The target is a single-stranded DNA-binding protein: MGLFHRGDAMLNKVILVGNLTADPEVKATPKGTYVANIGLATNTYMGKDEEGKAKQETEFHRLVAFGKLAEFAGQFLQKGRAVYAEGRLRTSSWEDTAGLKRSRTEVVLEDLKFVGAKPHETAA

The starting design is an 88-residue minibinder: GPPLSREEAIERFRREAERLAREGDAEGLRRAFMRAAERNPRLLFDLASVRFRVVAKYGKGRLPLRFNPSEDAAFFERMQRLAERESQ

Binder helix 3 lies against the target helix that runs from Lys68 to Phe76. Along it, binder Asp46 pairs with target Lys68, binder Ser49 and Arg53 engage target Glu71, and binder Phe52 rests on target Tyr34, Glu71 and Gln75. The following binder loop makes a backbone hydrogen bond with target Gln75, and helix 4 reaches the target strand carrying Lys113 and Phe114.

All structures and binding outcomes here are computed predictions, not measurements. Each design makes one binder substitution in the parent sequence, meaning the best so far, and is carried forward only if it improves on that parent.

## Design 1: Phe52Leu

The Phe52Leu variant is predicted to lose binding strength against the parent sequence. Leucine in this helix 3 position still meets target Tyr34, Glu71 and Gln75, but may cover them less well than a flat ring. Elsewhere, binder Leu65 leaves target Gln75, while binder Leu44 gains contact with target Phe72.

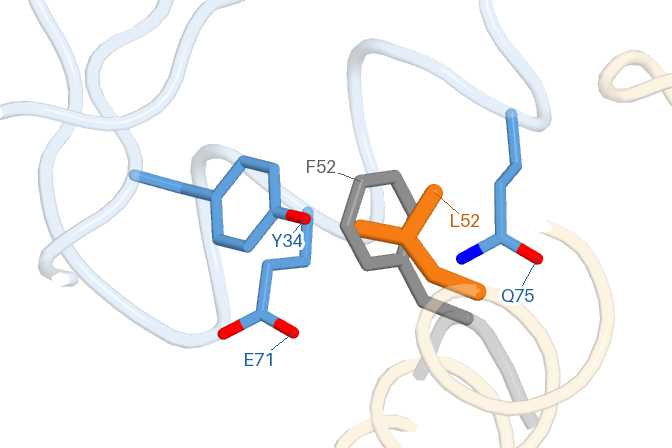
Phe52Leu, with the old side chain in gray, the new one in orange, and target Tyr34, Glu71 and Gln75 in blue. Dashes in these pictures mark polar contacts in a single prediction; the description keeps to bonds found in a majority of the models.

## Design 2: Pro69Ser

Once Pro69Ser is made, the modelled interaction is strengthened. In the binder loop, proline only grazes target Gln78, and serine only grazes target Gln78 and Arg81, so contacts do not explain the gain. A small, less rigid residue may let the loop settle. Ser69 joins the parent sequence.

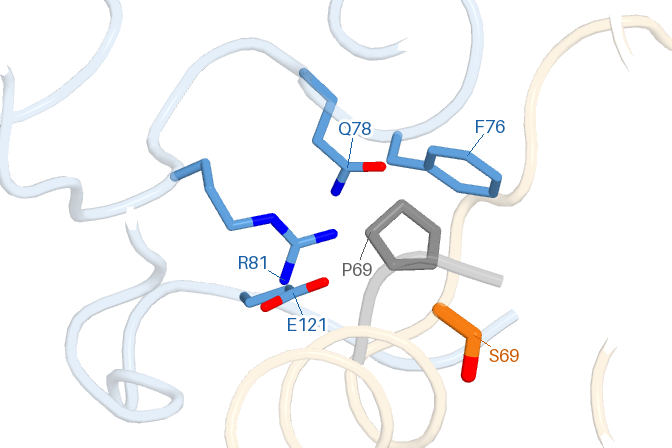
Pro69Ser near target Phe76, Gln78 and Arg81.

## Design 3: Arg53Asn

After Arg53Asn, the binder is expected to bind about as before. This helix 3 position gives up its salt bridge with target Glu71, and the shorter asparagine hardly reaches target Tyr34 or Glu71. The bridge appears to contribute little, but with no gain, Arg53 stays.

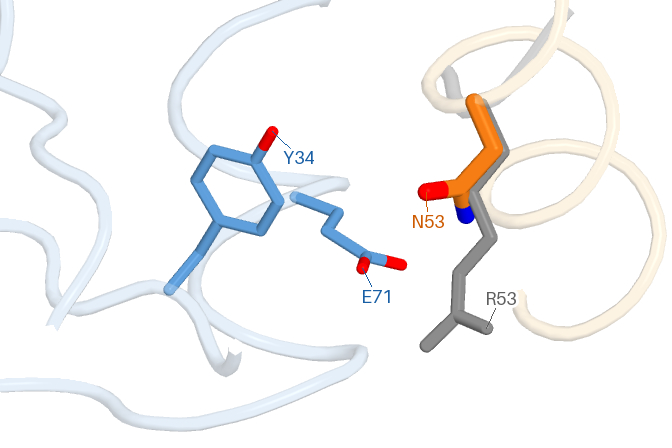
Arg53Asn beside target Tyr34 and Glu71.

## Design 4: Phe67Leu

The Phe67Leu mutant looks like an improvement in predicted binding. Either loop residue makes a backbone-to-backbone hydrogen bond with target Gln75 and leans on target Phe76, while neighbouring binder Arg66 loses a bond to the target Gly74 backbone. The contacts offer no clear cause, though leucine may fit the space more easily. Leu67 is carried forward.

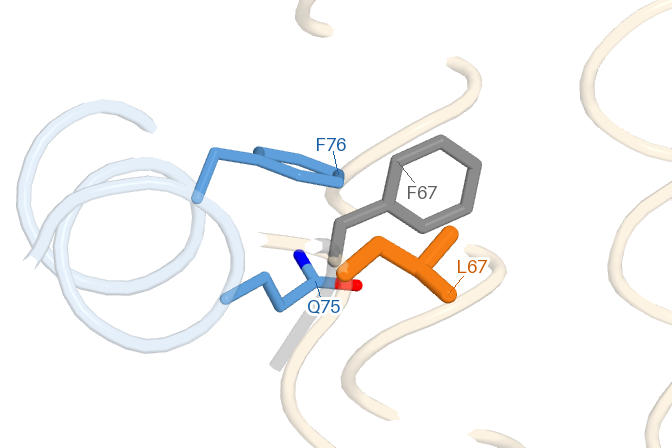
Phe67Leu against target Gln75 and Phe76.

## Design 5: Arg51Phe

Arg51Phe, set against the parent sequence, gives a much weaker predicted interaction. In helix 3, a hydrogen bond to target Gln75 is traded for ring packing on target Phe76, and the binder shifts on the target. Binder Ala48 and Leu65 lose their links to target Gln75, and binder Ser49 stops packing against target Lys68. The new hydrophobic contact seems to cost the surrounding fit.

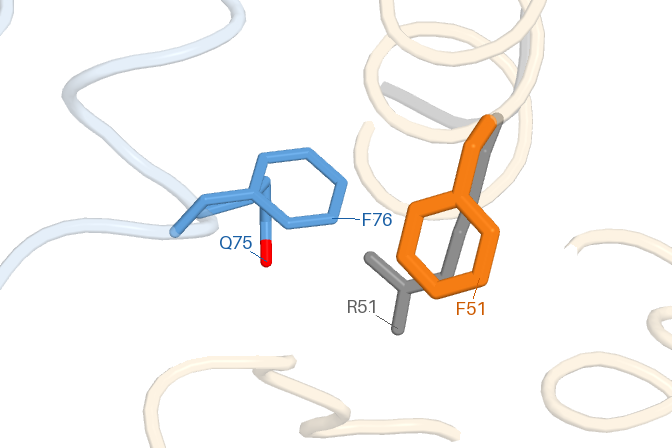
Arg51Phe beside target Gln75 and Phe76.

## Design 6: Ser49Arg

With Ser49Arg, the complex is predicted to form less readily. Serine in helix 3 touches target Lys68 and hydrogen-bonds to target Glu71; arginine packs against both and forms a salt bridge with the glutamate. However, it also puts positive charge beside the lysine, which binder Arg6 now approaches too. Repulsion may outweigh the new bridge.

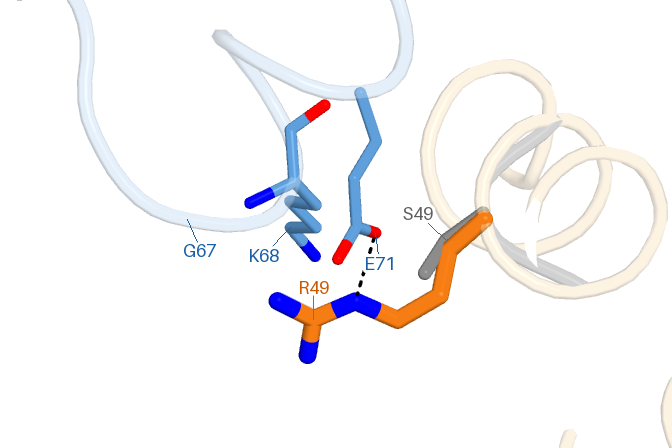
Ser49Arg near target Lys68 and Glu71.

## Design 7: Phe52Ala

The interaction made by the Phe52Ala variant loses computed strength relative to the parent sequence. Alanine still touches target Gln75, but the packing on target Tyr34 and Glu71 goes, as does a backbone hydrogen bond to Gln75. A methyl group probably leaves this surface underfilled.

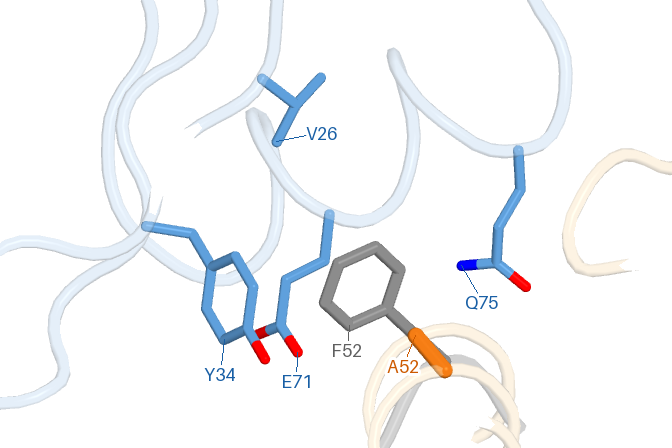
Phe52Ala facing target Tyr34, Glu71 and Gln75.

## Design 8: Asp46Tyr

Once Asp46Tyr is made, the predicted interaction is severely undermined. Aspartate in helix 3 forms a salt bridge with target Lys68, whereas tyrosine merely lies against the lysine. With no other contacts changing, the loss of charge pairing is the likeliest cause, although the added bulk could contribute.

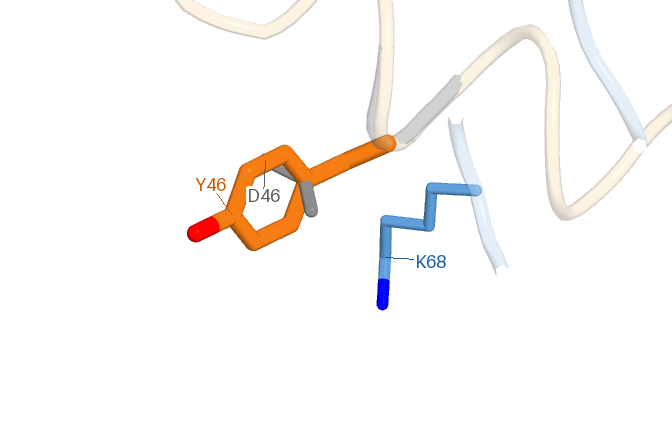
Asp46Tyr next to target Lys68.

## Design 9: Phe52Gln

After Phe52Gln, the binder is expected to bind more loosely. Glutamine keeps the packing on target Tyr34 and Glu71 and adds a hydrogen bond to the glutamate, but loses hold of target Gln75. Binder Ser49 also comes away from target Lys68. A polar bond apparently cannot replace the ring's broad surface.

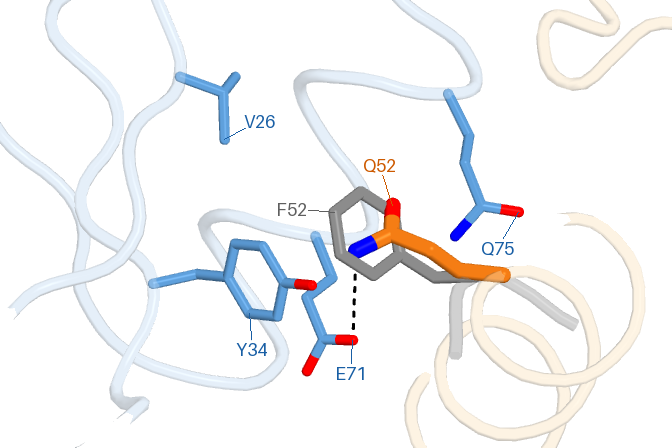
Phe52Gln among target Tyr34, Glu71 and Gln75.

## Design 10: Phe52Met

In the prediction, the Phe52Met mutant looks like a step backward. Methionine reaches target Tyr34, Glu71 and Gln75, but the backbone hydrogen bond to Gln75 is lost. At target Lys68, binder Ser49 withdraws and the like-charged binder Arg6 draws close. As with leucine, greasiness alone seems insufficient, which suggests that aromatic shape matters.

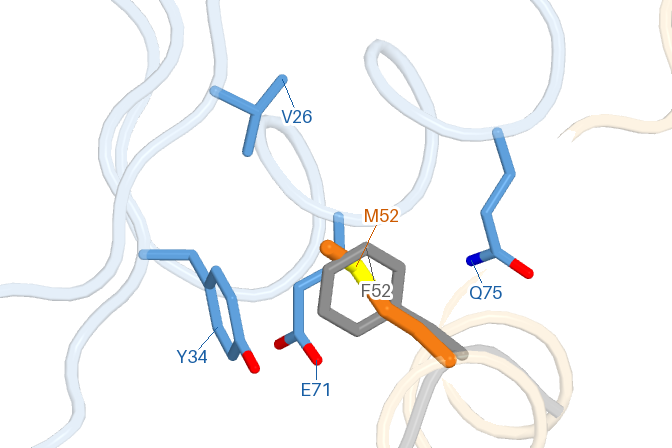
Phe52Met with target Tyr34, Glu71 and Gln75.

## Design 11: Arg51Ser

Compared with the parent sequence, Arg51Ser is weaker in modelled binding. Serine still hydrogen-bonds to target Gln75, so that bond alone cannot account for arginine's advantage. The binder loop rearranges its contacts: Leu65 leaves target Gln75, and Asn68 swaps a backbone bond with target Arg81 for one with Gln75. Arginine's length or charge may help organize this region.

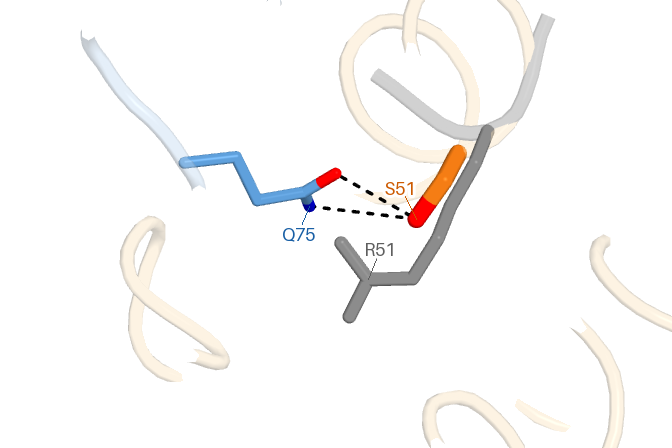
Arg51Ser beside target Gln75.

## Design 12: Gln80Arg

With Gln80Arg, the complex is predicted to form about as readily. Glutamine in helix 4 hydrogen-bonds to the backbone of target Leu112 and Phe114 and packs against target Lys113. Arginine gives up the Phe114 bond and gains a salt bridge with target Asp111, while binder Arg66 loses its bridge to target Asp23. These and other shifts appear to cancel, and Gln80 stays.

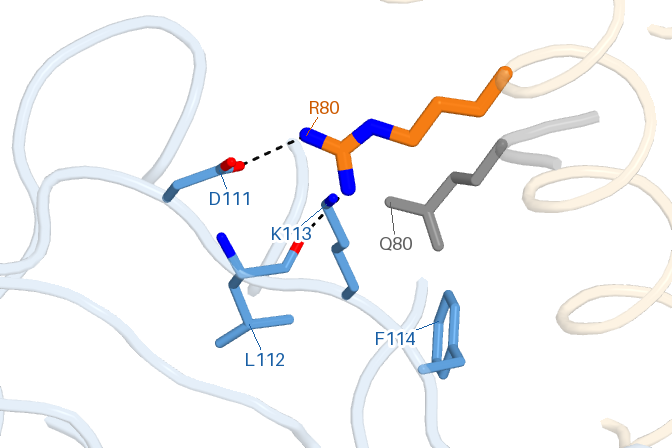
Gln80Arg along target Asp111, Leu112, Lys113 and Phe114.

## Design 13: Ser69Trp

The Ser69Trp variant is predicted to lose strength against the parent sequence. Despite its size, tryptophan only brushes target Arg81, as serine does. Adjacent binder Asn68 loses its packing on target Phe76 and its hydrogen bond to target Gln78, so the bulky ring may disturb the loop while adding little surface of its own.

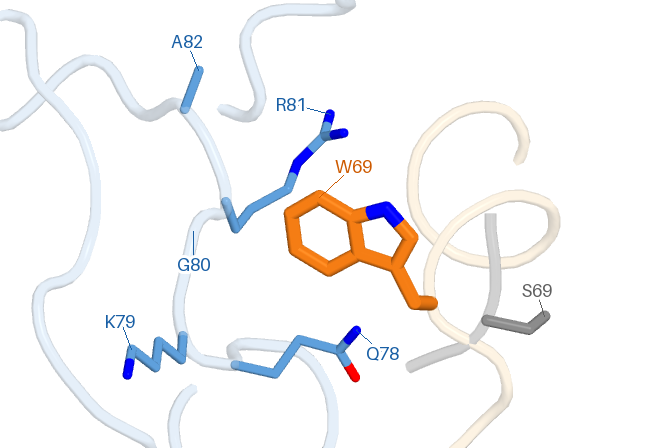
Ser69Trp near target Gln78 and Arg81.

## Design 14: Ala48Leu

Once Ala48Leu is made, the computed interaction is sharply weakened. Leucine in helix 3 keeps alanine's backbone bond to target Gln75 and contact with target Phe76, and adds packing on target Phe72 and Gln75. Yet binder Phe33 parts from target Phe76, binder Phe45 from target Leu69, and binder Arg66 from target Asp23. The larger side chain probably acts as a wedge.

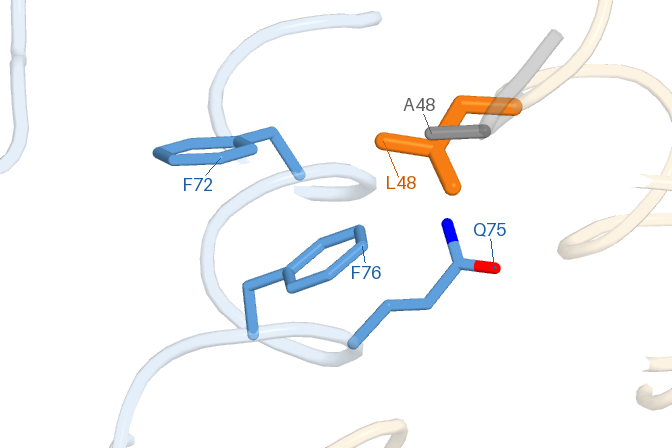
Ala48Leu against target Phe72, Gln75 and Phe76.

## Design 15: Phe52Lys

After Phe52Lys, the binder is expected to bind far more loosely. Lysine lies along target Tyr34, Glu71 and Gln75 and hydrogen-bonds to the tyrosine, but the backbone bond to Gln75 disappears. Contacts alone do not explain so large a drop. Partly burying a charge, with no salt bridge to target Glu71, may add to the cost of losing the ring.

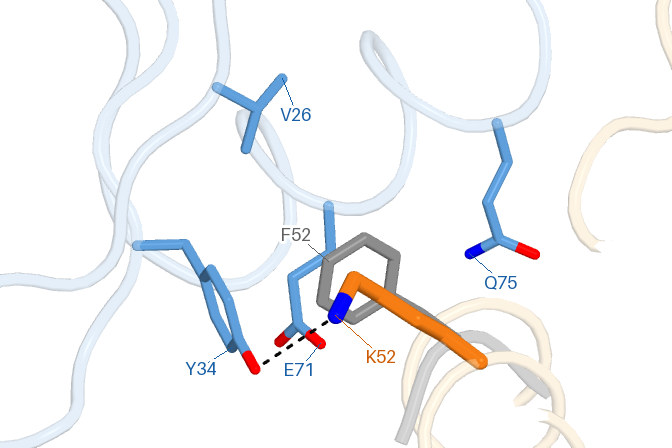
Phe52Lys among target Tyr34, Glu71 and Gln75.

## Design 16: Phe76Val

The binder's Phe76Val mutant looks like an improvement in modelled affinity. The original ring in helix 4 packs against target Phe76 and Phe114; valine keeps these partners and also meets target Phe72. A compact side chain may nestle better among the aromatic rings, even though binder Ala48 and Asn68 lose contact with target Phe76. Val76 enters the parent sequence.

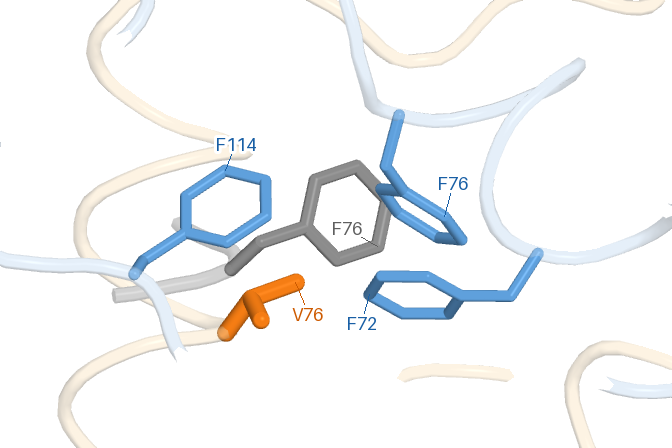
Binder Phe76Val facing target Phe72, Phe76 and Phe114.

## Design 17: Leu65Lys

Leu65Lys and the parent sequence are about equivalent in predicted binding. Leucine in the binder loop rests on target Gln75, whereas lysine scarcely touches it. That contact appears dispensable, but nothing is gained and Leu65 stays.

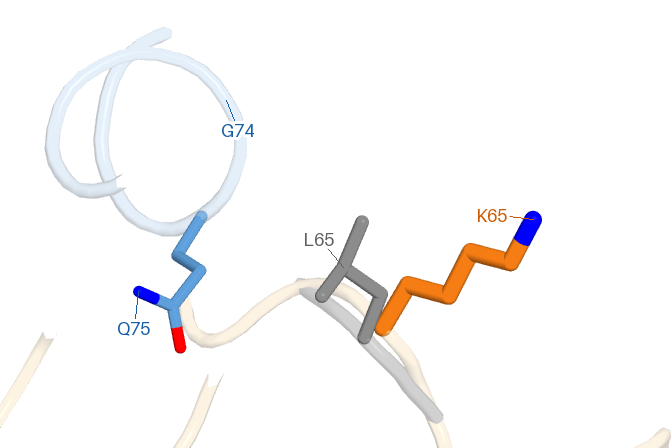
Leu65Lys near target Gly74 and Gln75.

## The final design

The best design overall carries Phe67Leu, Pro69Ser and Phe76Val. It is predicted to bind far better than the starting design, and its interface is modelled with confidence.

Final sequence: GPPLSREEAIERFRREAERLAREGDAEGLRRAFMRAAERNPRLLFDLASVRFRVVAKYGKGRLPLRLNSSEDAAFVERMQRLAERESQ

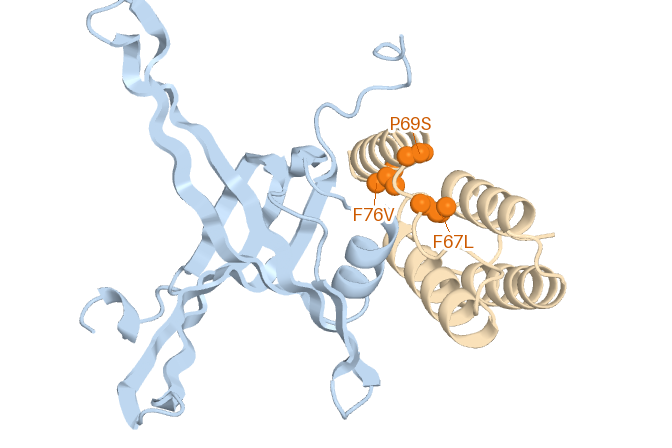
The whole final complex, with the target in pale blue, the binder in pale orange, and the side chains that differ from the start as orange spheres.

## What this target wants

Along the target helix, the predictions favor an aspartate at binder position 46 to pair with target Lys68, and a small polar serine at 49 for target Glu71. Phenylalanine at binder 52, covering target Tyr34, Glu71 and Gln75, outperforms every aliphatic, polar or charged replacement tried. Target Gln75 is a hub, bonding to the binder backbone at 48 and 67 and to binder Arg51, which is preferred over both serine and phenylalanine.

Against target Phe72, Phe76 and Phe114, the predictions favor modest hydrophobic side chains on the binder: alanine at 48, leucine at 67 and valine at 76, alongside the untested Phe33 and Phe45. Serine suits binder loop position 69, while positions 53, 65 and 80 each tolerate the alternative tried.

The predictions argue against extra bulk at binder 48 or 69, an aromatic ring at 46 or 51, and positive charge at 49 or 52. A new contact is a poor guide on its own, since several designs gain one while the fit around it deteriorates.